# Tuning an antibody against HypA, step by step

The target is HypA from Bacillota, a nickel metallochaperone involved in hydrogenase maturation. The binder is an antibody Fv.

Target sequence: MHEGAVCTEIIDIVSRAAAANDIRKVDEIILSVGPYSCLNPGQLNFYFEVAREGTCMAQASILVERDEALTGVSQMYIREIRGE

Starting design: VH: EVQLVESGGGLVQPGRSLRLSCTTSGFTFSDKAMSWFRQAPGKGLEWVGFIASKFFGSTAEYAAFVKGRFTISRDDSRSIAYLQMTSLKPEDTAVYYCSRRDRDEDFKEYWGQGTLVTVSS VL: DILMTQTPLSLSVTPGQPASISCKSSQSLGGIGLEPELYWYLQKPGQSPQLLIYEVSNRASGVPERFSGSGSGTDFTLKIRRVEAEDVGVYYCMQLRVVPFTFGQGTKVEIK

Predicted structure:
């Protein structure tokens, strides 16, 4: 699992969703991952804290949650985008 | 009172172009993303695309079937959204709707009445 | 693109009886997707579409309490507790999970 690549995808997805829904400031991004995921939340947030600069996510954090229903090794979803 | 009114529809020959307008009032247009949908006669709804507000750089996204043929734009000074359609095909025959969502009012959606585009020889 | 599949495509209901419409999203995701951004629309005869349910289960402004939405993952349901004559029309689910946003095929609801 390459946390930098996951971070890039999250930023792309959240940016498009924020534009479609007029969310000008994102506070939290809730990411659901399966029990077989090798994703490191600390490393993901390390990349995110650099990459979020200059975006509507500049003050946001990613909260990683486990979801037993996600059986794929790379399967993950953005469950929720919290913002204003 | 929020109002959206589509115009510019009509009968055109295949390969020709049309520009649809969505004239709006009753809200701060420049602050909102605007969406286009269509519905072929007797068929289901399709999302055509949207254009983001000025805050997001007024960028547009499109459905796959549009690629390269339609352009969504906005004139914030006039509170008008546009759908420029080129290389029209018979399968583009539909009623075209513009719409906006107000996230702050329980995601209330406002839709225009639609404008019919007929592409036929 | 995410394919949205509605079942049934047509439904004939005796007034006062319940109705249930299923919407299933495809398993083909090109990466990380938003979940769940599922909306339900009603298009009454001769009218523009109107939003009924946003974000799976929340009724839009002015929508009667007899309408309810539920579901998670890829499986979603719209229920009408007691169908009334004014509920006739075509019901659509729509995903706002990933651009491009896509609709189900529609479910025509009739009284009889």
């Amino acid at each position: 699992m390459h946390e930098g690549a996951v971070c890039t995808e999250i930023i792309d997805i959240v940016s498009r969703a924020a534009a479609a829904n007029d969310i000008r400031k994102v506070d939290e991004i809730i990411l659901s991952v399966g029990p077989y995921s090798c994703l490191n939340p600390g490393q993901l947030n390390f990349y995110f804290e650099v990459a979020r600069e200059g975006t509507c996510m500049a003050q946001a954090s990613i909260l990683v949650e486990r979801d037993e229903a996600l059986t794929g090794v790379s399967q993950m979803y953005i469950r929720e985008i919290r913002g204003e | 009172e929020v109002q959206l009114v589509e115009s510019g529809g009509g009968l055109v020959q295949p390969g020709r172009s049309l520009r649809l307008s969505c004239t709006t009032s009753g809200f701060t247009f420049s602050d909102k993303a605007m969406s286009w949908f269509r519905q072929a006669p007797g068929k289901g709804l399709e999302w055509v695309g949207f254009i983001a507000s000025k805050f997001f750089g007024s960028t547009a996204e499109y459905a796959a079937f549009v690629k390269g043929r339609f352009t969504i734009s906005r004139d914030d000074s006039r509170s008008i959204a546009y759908l420029q359609m080129t290389s029209l095909k018979p399968e583009d025959t539909a009623v075209y709707y513009c719409s906006r969502r107000d996230r702050d009012e329980d995601f209330k959606e406002y839709w225009g009445q639609g404008t019919l585009v007929t592409v036929s020889s | 693109d995410i394919l949205m599949t509605q079942t049934p495509l047509s439904l004939s209901v005796t007034p006062g009886q319940p109705a249930s419409i299923s919407c299933k999203s495809s398993q083909s995701l090109g990466g990380i997707g938003l979940e769940p951004e599922l909306y339900w629309y009603l298009q009454k005869p001769g009218q523009s579409p109107q939003l009924l349910i946003y974000e799976v289960s929340n009724r839009a402004s002015g929508v009667p309490e007899r309408f309810s939405g539920s579901g998670s993952g890829t499986d979603f349901t719209l229920k009408i507790r007691r169908v009334e004559a004014e509920d006739v029309g075509v019901y659509y689910c729509m995903q706002l999970r990933v651009v491009p946003f896509t609709f189900g095929q529609g479910t025509k609801v009739e009284i009889k």

Numbering runs sequentially along each chain, and binder residues are marked heavy or light. The site spans a target helix that includes E9 to N21, the loop at D22 and I23, and strands at R24 and around I78. Initially, the heavy chain covers the helix end through R24, while CDR-L1 lies against the helix and the I78 strand.

All structures and outcomes here are computed, and none is confirmed by experiment. Each step modifies the working design, meaning the best one so far.

## Step 1: heavy R101D/light R97L

Problem: Where does heavy R101D/light R97L land relative to the starting design?

Solution: Below it, in the prediction. Originally, heavy R101 in CDR-H3 hydrogen-bonds to target N21, and light R97 in CDR-L3 rests against target Y77. Aspartate and leucine are shorter and lack the positive charge, which could disturb both contacts. The variant cannot be placed reliably on the target, so that remains an inference.

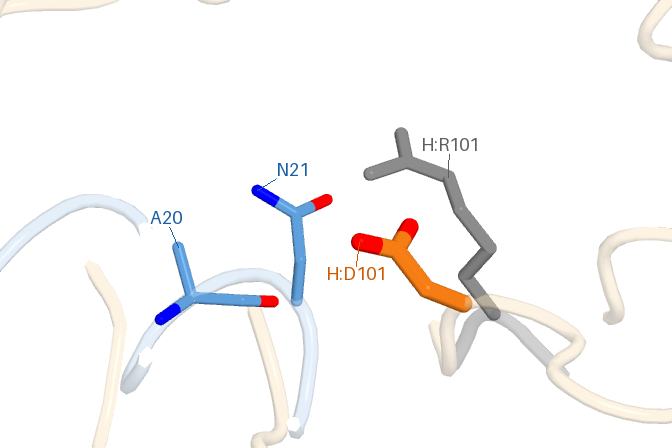
Heavy R101D is overlaid near target A20 and N21, with the old side chain gray, the new one orange and target residues blue. In every panel, a dashed line is a polar contact in that particular model; the description keeps to bonds found in a majority of the models.

## Step 2: heavy K32Y/light R97E

Problem: Is heavy K32Y/light R97E predicted to be a stronger binder?

Solution: No, it is predicted to be weaker. Heavy K32 in CDR-H1 only grazes target D22, while light R97 meets target Y77. The new contacts are uncertain. Removing a positive charge near an aspartate might hurt, as might putting a negative one beside an aromatic ring.

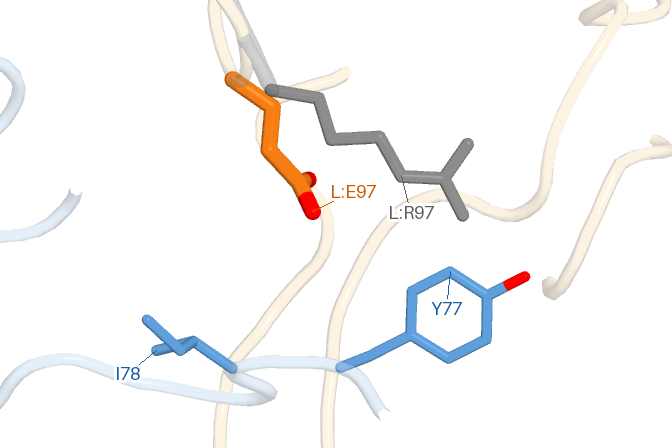
Light R97E is overlaid beside target Y77 and I78.

## Step 3: light L29I/L34D

Problem: True or false: light L29I/L34D is expected to cost some binding.

Solution: False; predicted binding is retained, though without a gain the working design stays. In CDR-L1, light L29 has no consistent target contact, while light L34 nestles against target I13, I78 and I81. Aspartate would seem a poor partner for three isoleucines, and with no trustworthy model of the complex, its tolerance goes unexplained.

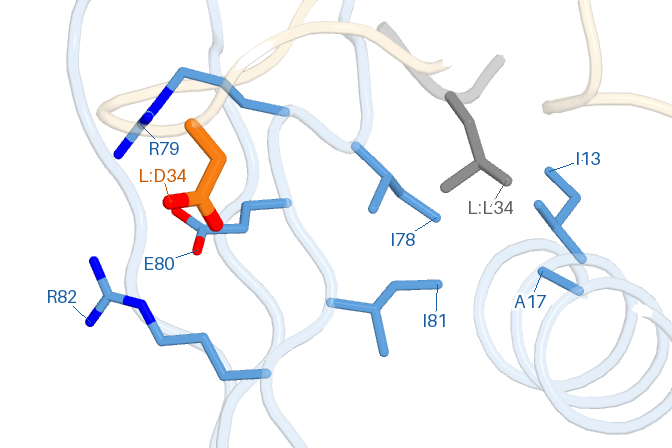
Light L34D is overlaid among target residues including I13, I78 and I81.

## Step 4: heavy K32Y/light L34G

Problem: Is heavy K32Y/light L34G bad news for predicted binding?

Solution: Yes, it is. Glycine removes the light-chain leucine that meets the three target isoleucines, and tyrosine replaces the heavy-chain lysine near target D22. The resulting arrangement is unclear. Since step 3 tolerates losing that leucine, added loop flexibility or heavy K32Y is a likelier cause than lost packing alone.

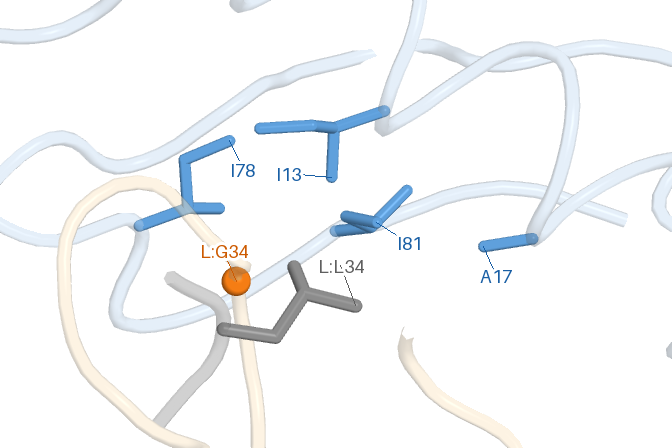
Light L34G appears with target I13, A17, I78 and I81.

## Step 5: heavy F50T/light G33P

Problem: Is heavy F50T/light G33P modelled to bind more tightly or more loosely than the working design?

Solution: More loosely, by prediction. Heavy F50 in CDR-H2 covers target A19 and A20, and light G33 shares a backbone hydrogen bond with target I78. Threonine offers less nonpolar surface, while proline restricts the backbone and lacks an amide hydrogen. Either could matter, but the variant's position is too uncertain to tell.

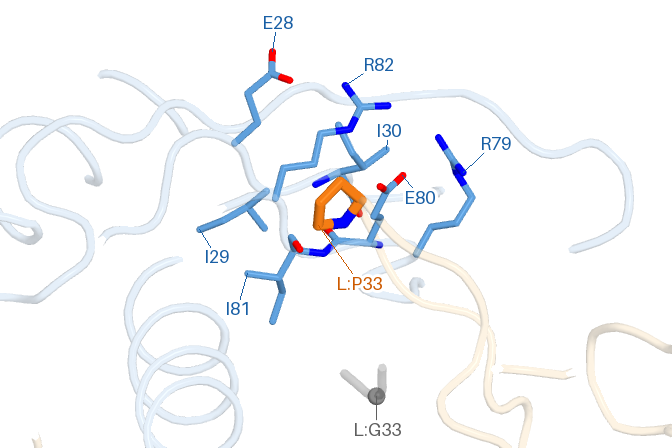
Light G33P is overlaid near target E28 to I30 and R79 to R82.

## Step 6: heavy K32Q/F56W

Problem: Where does heavy K32Q/F56W fall against the working design?

Solution: It is predicted to fall below. Heavy F56 in CDR-H2 fits against target A18, A19, D22 and I23, where the helix turns into a loop. Tryptophan may be too bulky there, and glutamine removes the charge near target D22. No dependable structure separates these possibilities.

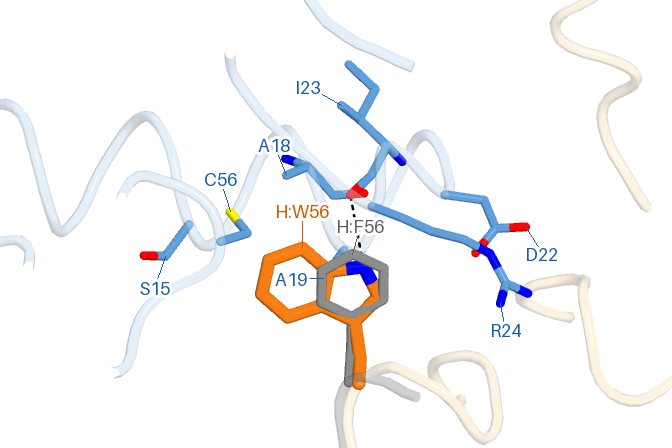
Heavy F56W is shown with target residues including A18, A19, D22 and I23.

## Step 7: heavy K32V/S53T

Problem: Does heavy K32V/S53T strengthen predicted binding?

Solution: No, predicted binding weakens. Heavy K32 and heavy S53, in CDR-H2, both just brush target D22. Valine and threonine branch close to the backbone and might strain their loops, but such faint old contacts and unresolved new ones explain little.

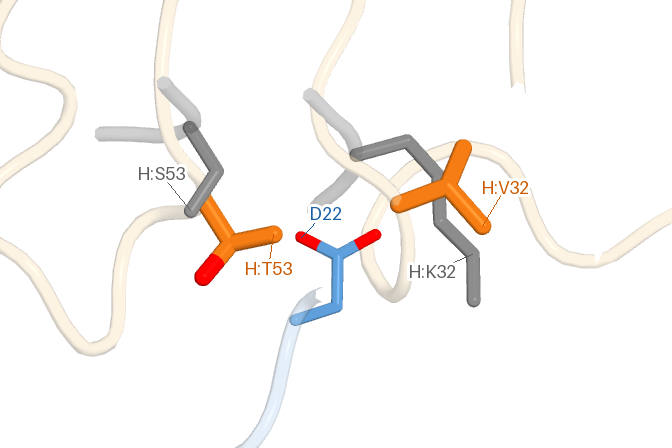
Heavy K32V/S53T appears beside target D22.

## Step 8: heavy F56L/R103H

Problem: True or false: heavy F56L/R103H gives up some predicted binding.

Solution: True, the model indicates a loss. Heavy F56 covers the target's helix end, and heavy R103 in CDR-H3 leans on target N21 and I23. Both replacements are smaller and may fall short of those surfaces, although where they settle is unknown.

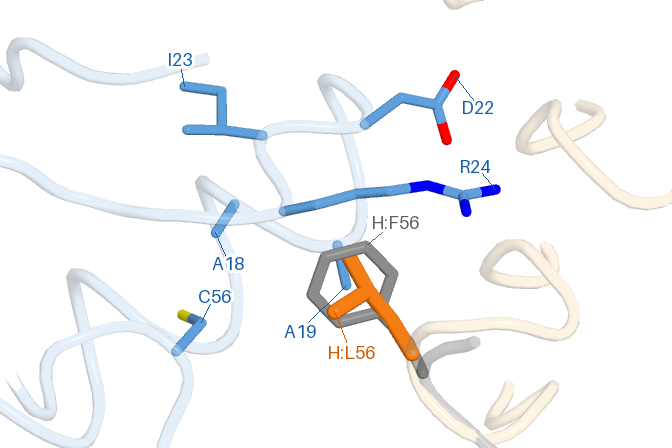
Heavy F56L is overlaid near target A18, A19, I23 and their neighbours.

## Step 9: heavy F55N/light L34G

Problem: Does heavy F55N/light L34G spell trouble for binding in the model?

Solution: Yes, it fares worse. Heavy F55 in CDR-H2 lies against target R24, and aromatic rings are natural partners for arginine. Asparagine gives up that ring, while glycine may loosen CDR-L1 beside the target isoleucines. Neither effect can be confirmed without a reliable complex.

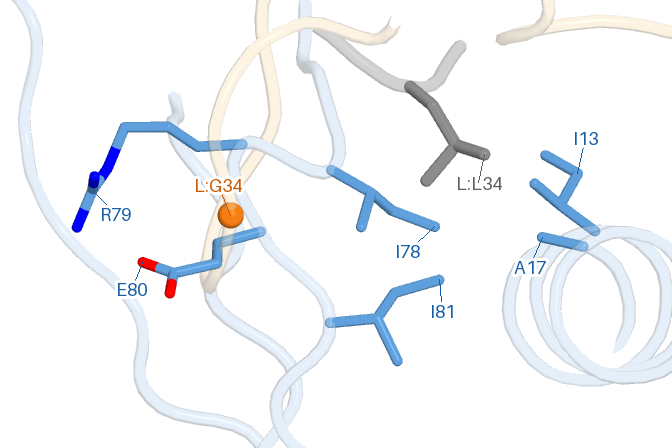
Light L34G is overlaid near target I13, A17 and I78 to I81.

## Step 10: heavy F56Y/light L34E

Problem: Should we expect heavy F56Y/light L34E to bind more tightly or more loosely?

Solution: More loosely, the prediction says. Tyrosine adds a hydroxyl to the ring that meets target A18, A19 and I23, and glutamate replaces the leucine beside target I78. Their contacts are unresolved. Because step 3 tolerates an acid at light 34, suspicion leans toward heavy F56Y, without proof.

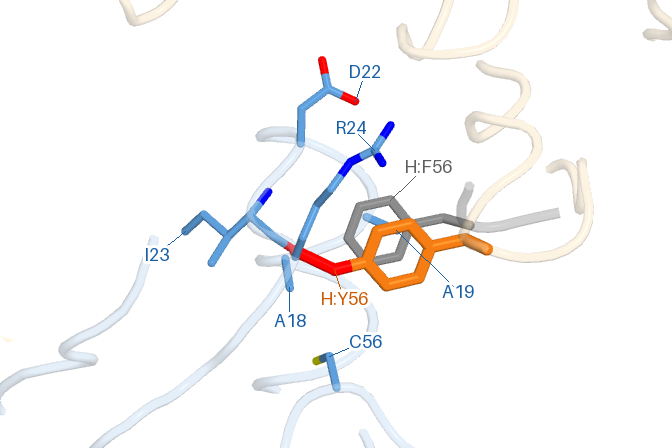
Heavy F56Y is shown with target residues including A19, I23 and C56.

## Step 11: heavy F50M/light P36Y

Problem: Where does heavy F50M/light P36Y rank beside the working design?

Solution: Below it, as computed. Flexible methionine replaces the flat ring over target A19 and A20. Light P36 makes no lasting target contact but may help shape CDR-L1. The variant has no well-defined placement, leaving both explanations open.

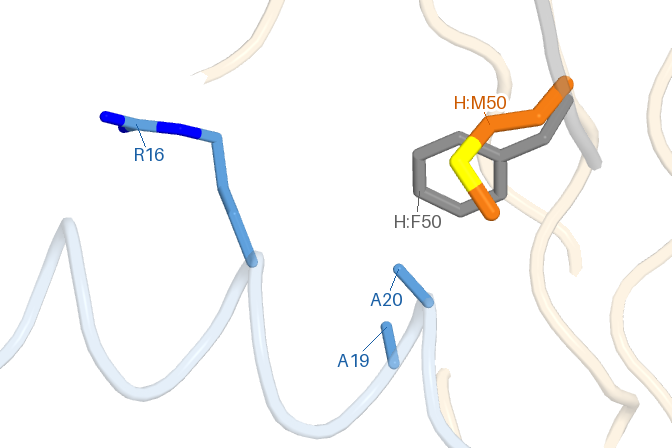
Heavy F50M is overlaid beside target R16, A19 and A20.

## Step 12: heavy A33Y/F50L

Problem: Is heavy A33Y/F50L a stronger binder in the model?

Solution: No, it is modelled as weaker, so the starting design remains the working design. Heavy A33 in CDR-H1 makes a backbone hydrogen bond to target D22, which a bulky tyrosine could push apart. Leucine also removes the ring over target A19 and A20. Both ideas are tentative, since the new geometry is uncertain.

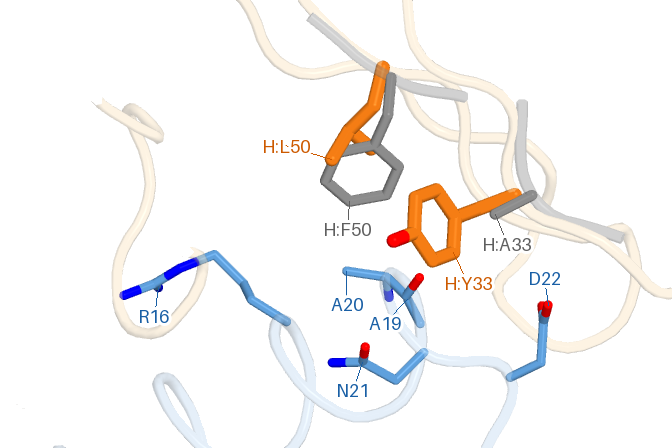
Heavy A33Y/F50L is overlaid near target R16 and A19 to D22.

## Step 13: light G31K/E35L

Problem: True or false: light G31K/E35L would reduce predicted binding.

Solution: False; predicted binding improves, and this becomes the working design. Light E35 had rested on target Y77 and shared a backbone hydrogen bond with target I78. Light L35 instead packs against target I81, and light G33 also loses its backbone bond to target I78. Light 31 has no consistent contact as glycine or lysine.

CDR-L1 appears to shift, trading backbone bonds for a hydrophobic contact. The pair also makes the loop more positive, so neither substitution can claim the gain alone.

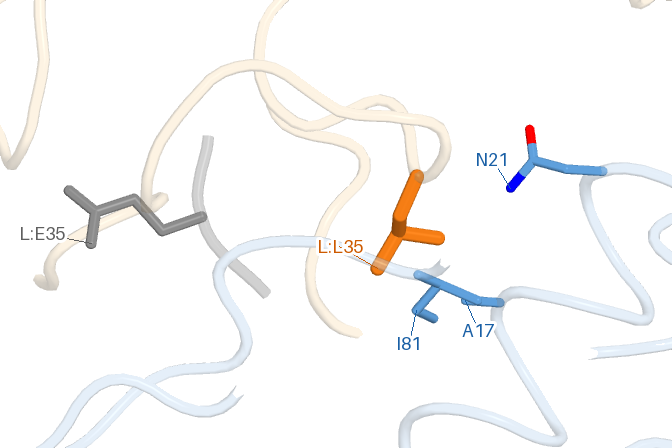
Light E35L is shown in an overlay with target A17, N21 and I81.

## Step 14: light G33R/P100I

Problem: Is light G33R/P100I bad news for modelled binding?

Solution: No, the predicted gain is large, and both substitutions join the working design. Light 33 goes from no regular contact to skimming target M76 and I78. Light 100, in CDR-L3, makes no steady contact before or after. Elsewhere, light V98 gains packing against target R16, while heavy F50 loses target A19 and heavy R101 loses its hydrogen bond to target N21.

The direct contacts seem too slight to explain so large a gain. Replacing a glycine and a proline may reshape the loops and reseat the antibody on the helix.

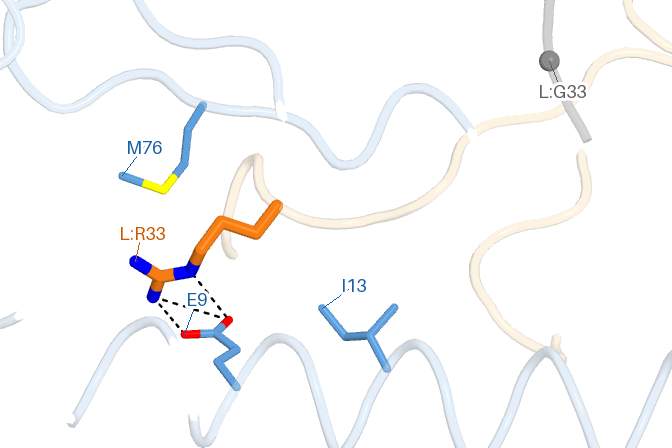
Light G33R is shown in an overlay with target E9, I13 and M76.

## Step 15: heavy F56N/light V99T

Problem: Is heavy F56N/light V99T predicted to hold the target more tightly or more loosely?

Solution: More loosely in the model, so it is set aside. Heavy F56 touches target A18, A19, D22, I23 and C56. Asparagine keeps only the A19 packing and adds a hydrogen bond to the target I23 backbone. In CDR-L3, light T99 keeps valine's packing on target R16 and adds a hydrogen bond to it.

Heavy F50 also regains target A19, and light L34 regains target I13. These additions apparently fail to make up for the ring's broad contact.

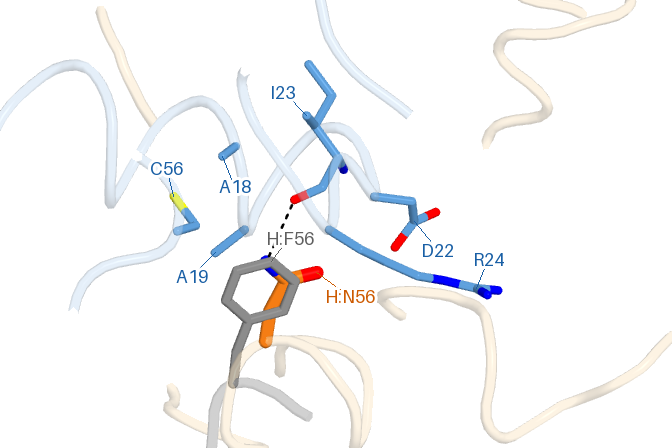
Heavy F56N appears with target A18, A19, D22 to R24, and C56.

## Step 16: heavy F56N/light E37Q

Problem: Where does heavy F56N/light E37Q land relative to the working design?

Solution: Far below it, by prediction. Heavy N56 again trades broad packing for contact with target A19 and a hydrogen bond to the target I23 backbone. Light 37, in CDR-L1, has no stable target contact in either form. The missing ring is a plausible cause, though the contacts do not explain why this drop is larger.

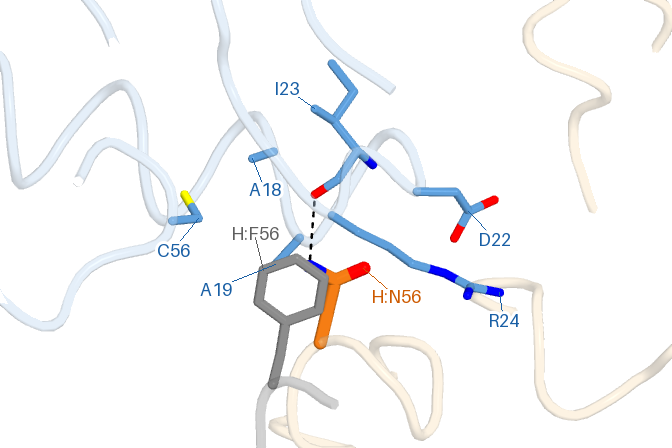
Heavy F56N is shown among target residues including A19, I23 and C56.

## Step 17: light E37Q/V99T

Problem: Is light E37Q/V99T expected to be a stronger binder?

Solution: No, it is predicted to bind about as well, and the working design stays. Light Q37, like the glutamate, has no regular target partner. Light T99 keeps the packing on target R16, hydrogen-bonds to it and also reaches target A20, with no net benefit. Since this pair is tolerated, heavy F56N is the likely main cause of the losses in steps 15 and 16.

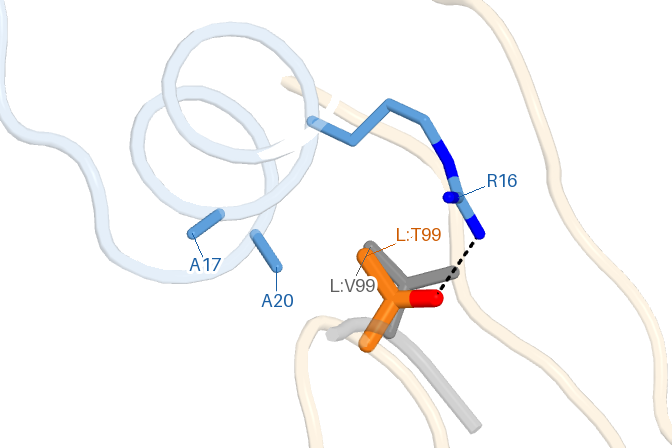
Light V99T appears beside target R16, A17 and A20.

## The resulting design

The best design comes from step 14 and carries light G31K/G33R/E35L/P100I with an unchanged heavy chain. It is predicted to be far better than the start, with moderate confidence in its modelled interface.

Final design: VH: EVQLVESGGGLVQPGRSLRLSCTTSGFTFSDKAMSWFRQAPGKGLEWVGFIASKFFGSTAEYAAFVKGRFTISRDDSRSIAYLQMTSLKPEDTAVYYCSRRDRDEDFKEYWGQGTLVTVSS VL: DILMTQTPLSLSVTPGQPASISCKSSQSLGKIRLLPELYWYLQKPGQSPQLLIYEVSNRASGVPERFSGSGSGTDFTLKIRRVEAEDVGVYYCMQLRVVIFTFGQGTKVEIK

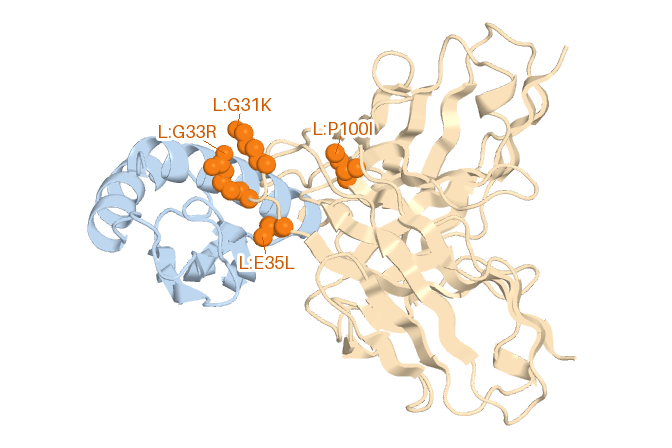
The whole final complex shows the target in pale blue and the binder in pale orange, with side chains that differ from the start as orange spheres.

## What HypA wants from a binder

The predictions favor aromatic packing around the end of the target helix. The clearest case is phenylalanine at heavy 56, against target A18, A19, D22, I23 and C56. Heavy F50 covers target A20, and heavy F55 meets target R24. Every variant replacing one of these rings fares worse, though each carries a second substitution.

Around the rings, the model places acids opposite arginines: heavy D31 forms a salt bridge with target R24, and framework residue heavy E61 forms one with target R16. Neither is varied here. Small heavy A33 fits against target A20 and makes a backbone hydrogen bond to target D22, while heavy R103 rests on target N21.

On the light chain, compact side chains meet the helix: light V98 against target I13 and R16, and light V99 against target R16, where threonine also appears acceptable. The favored pairs, light G31K/E35L and G33R/P100I, make little direct contact in the final model and may act through loop shape or charge. The original backbone bonds to target I78 appear dispensable.

The predictions argue against replacing those heavy-chain phenylalanines, particularly trading heavy F56's broad packing for a hydrogen bond. More tentatively, they disfavor changing heavy K32 or light R97, or placing glycine at light 34.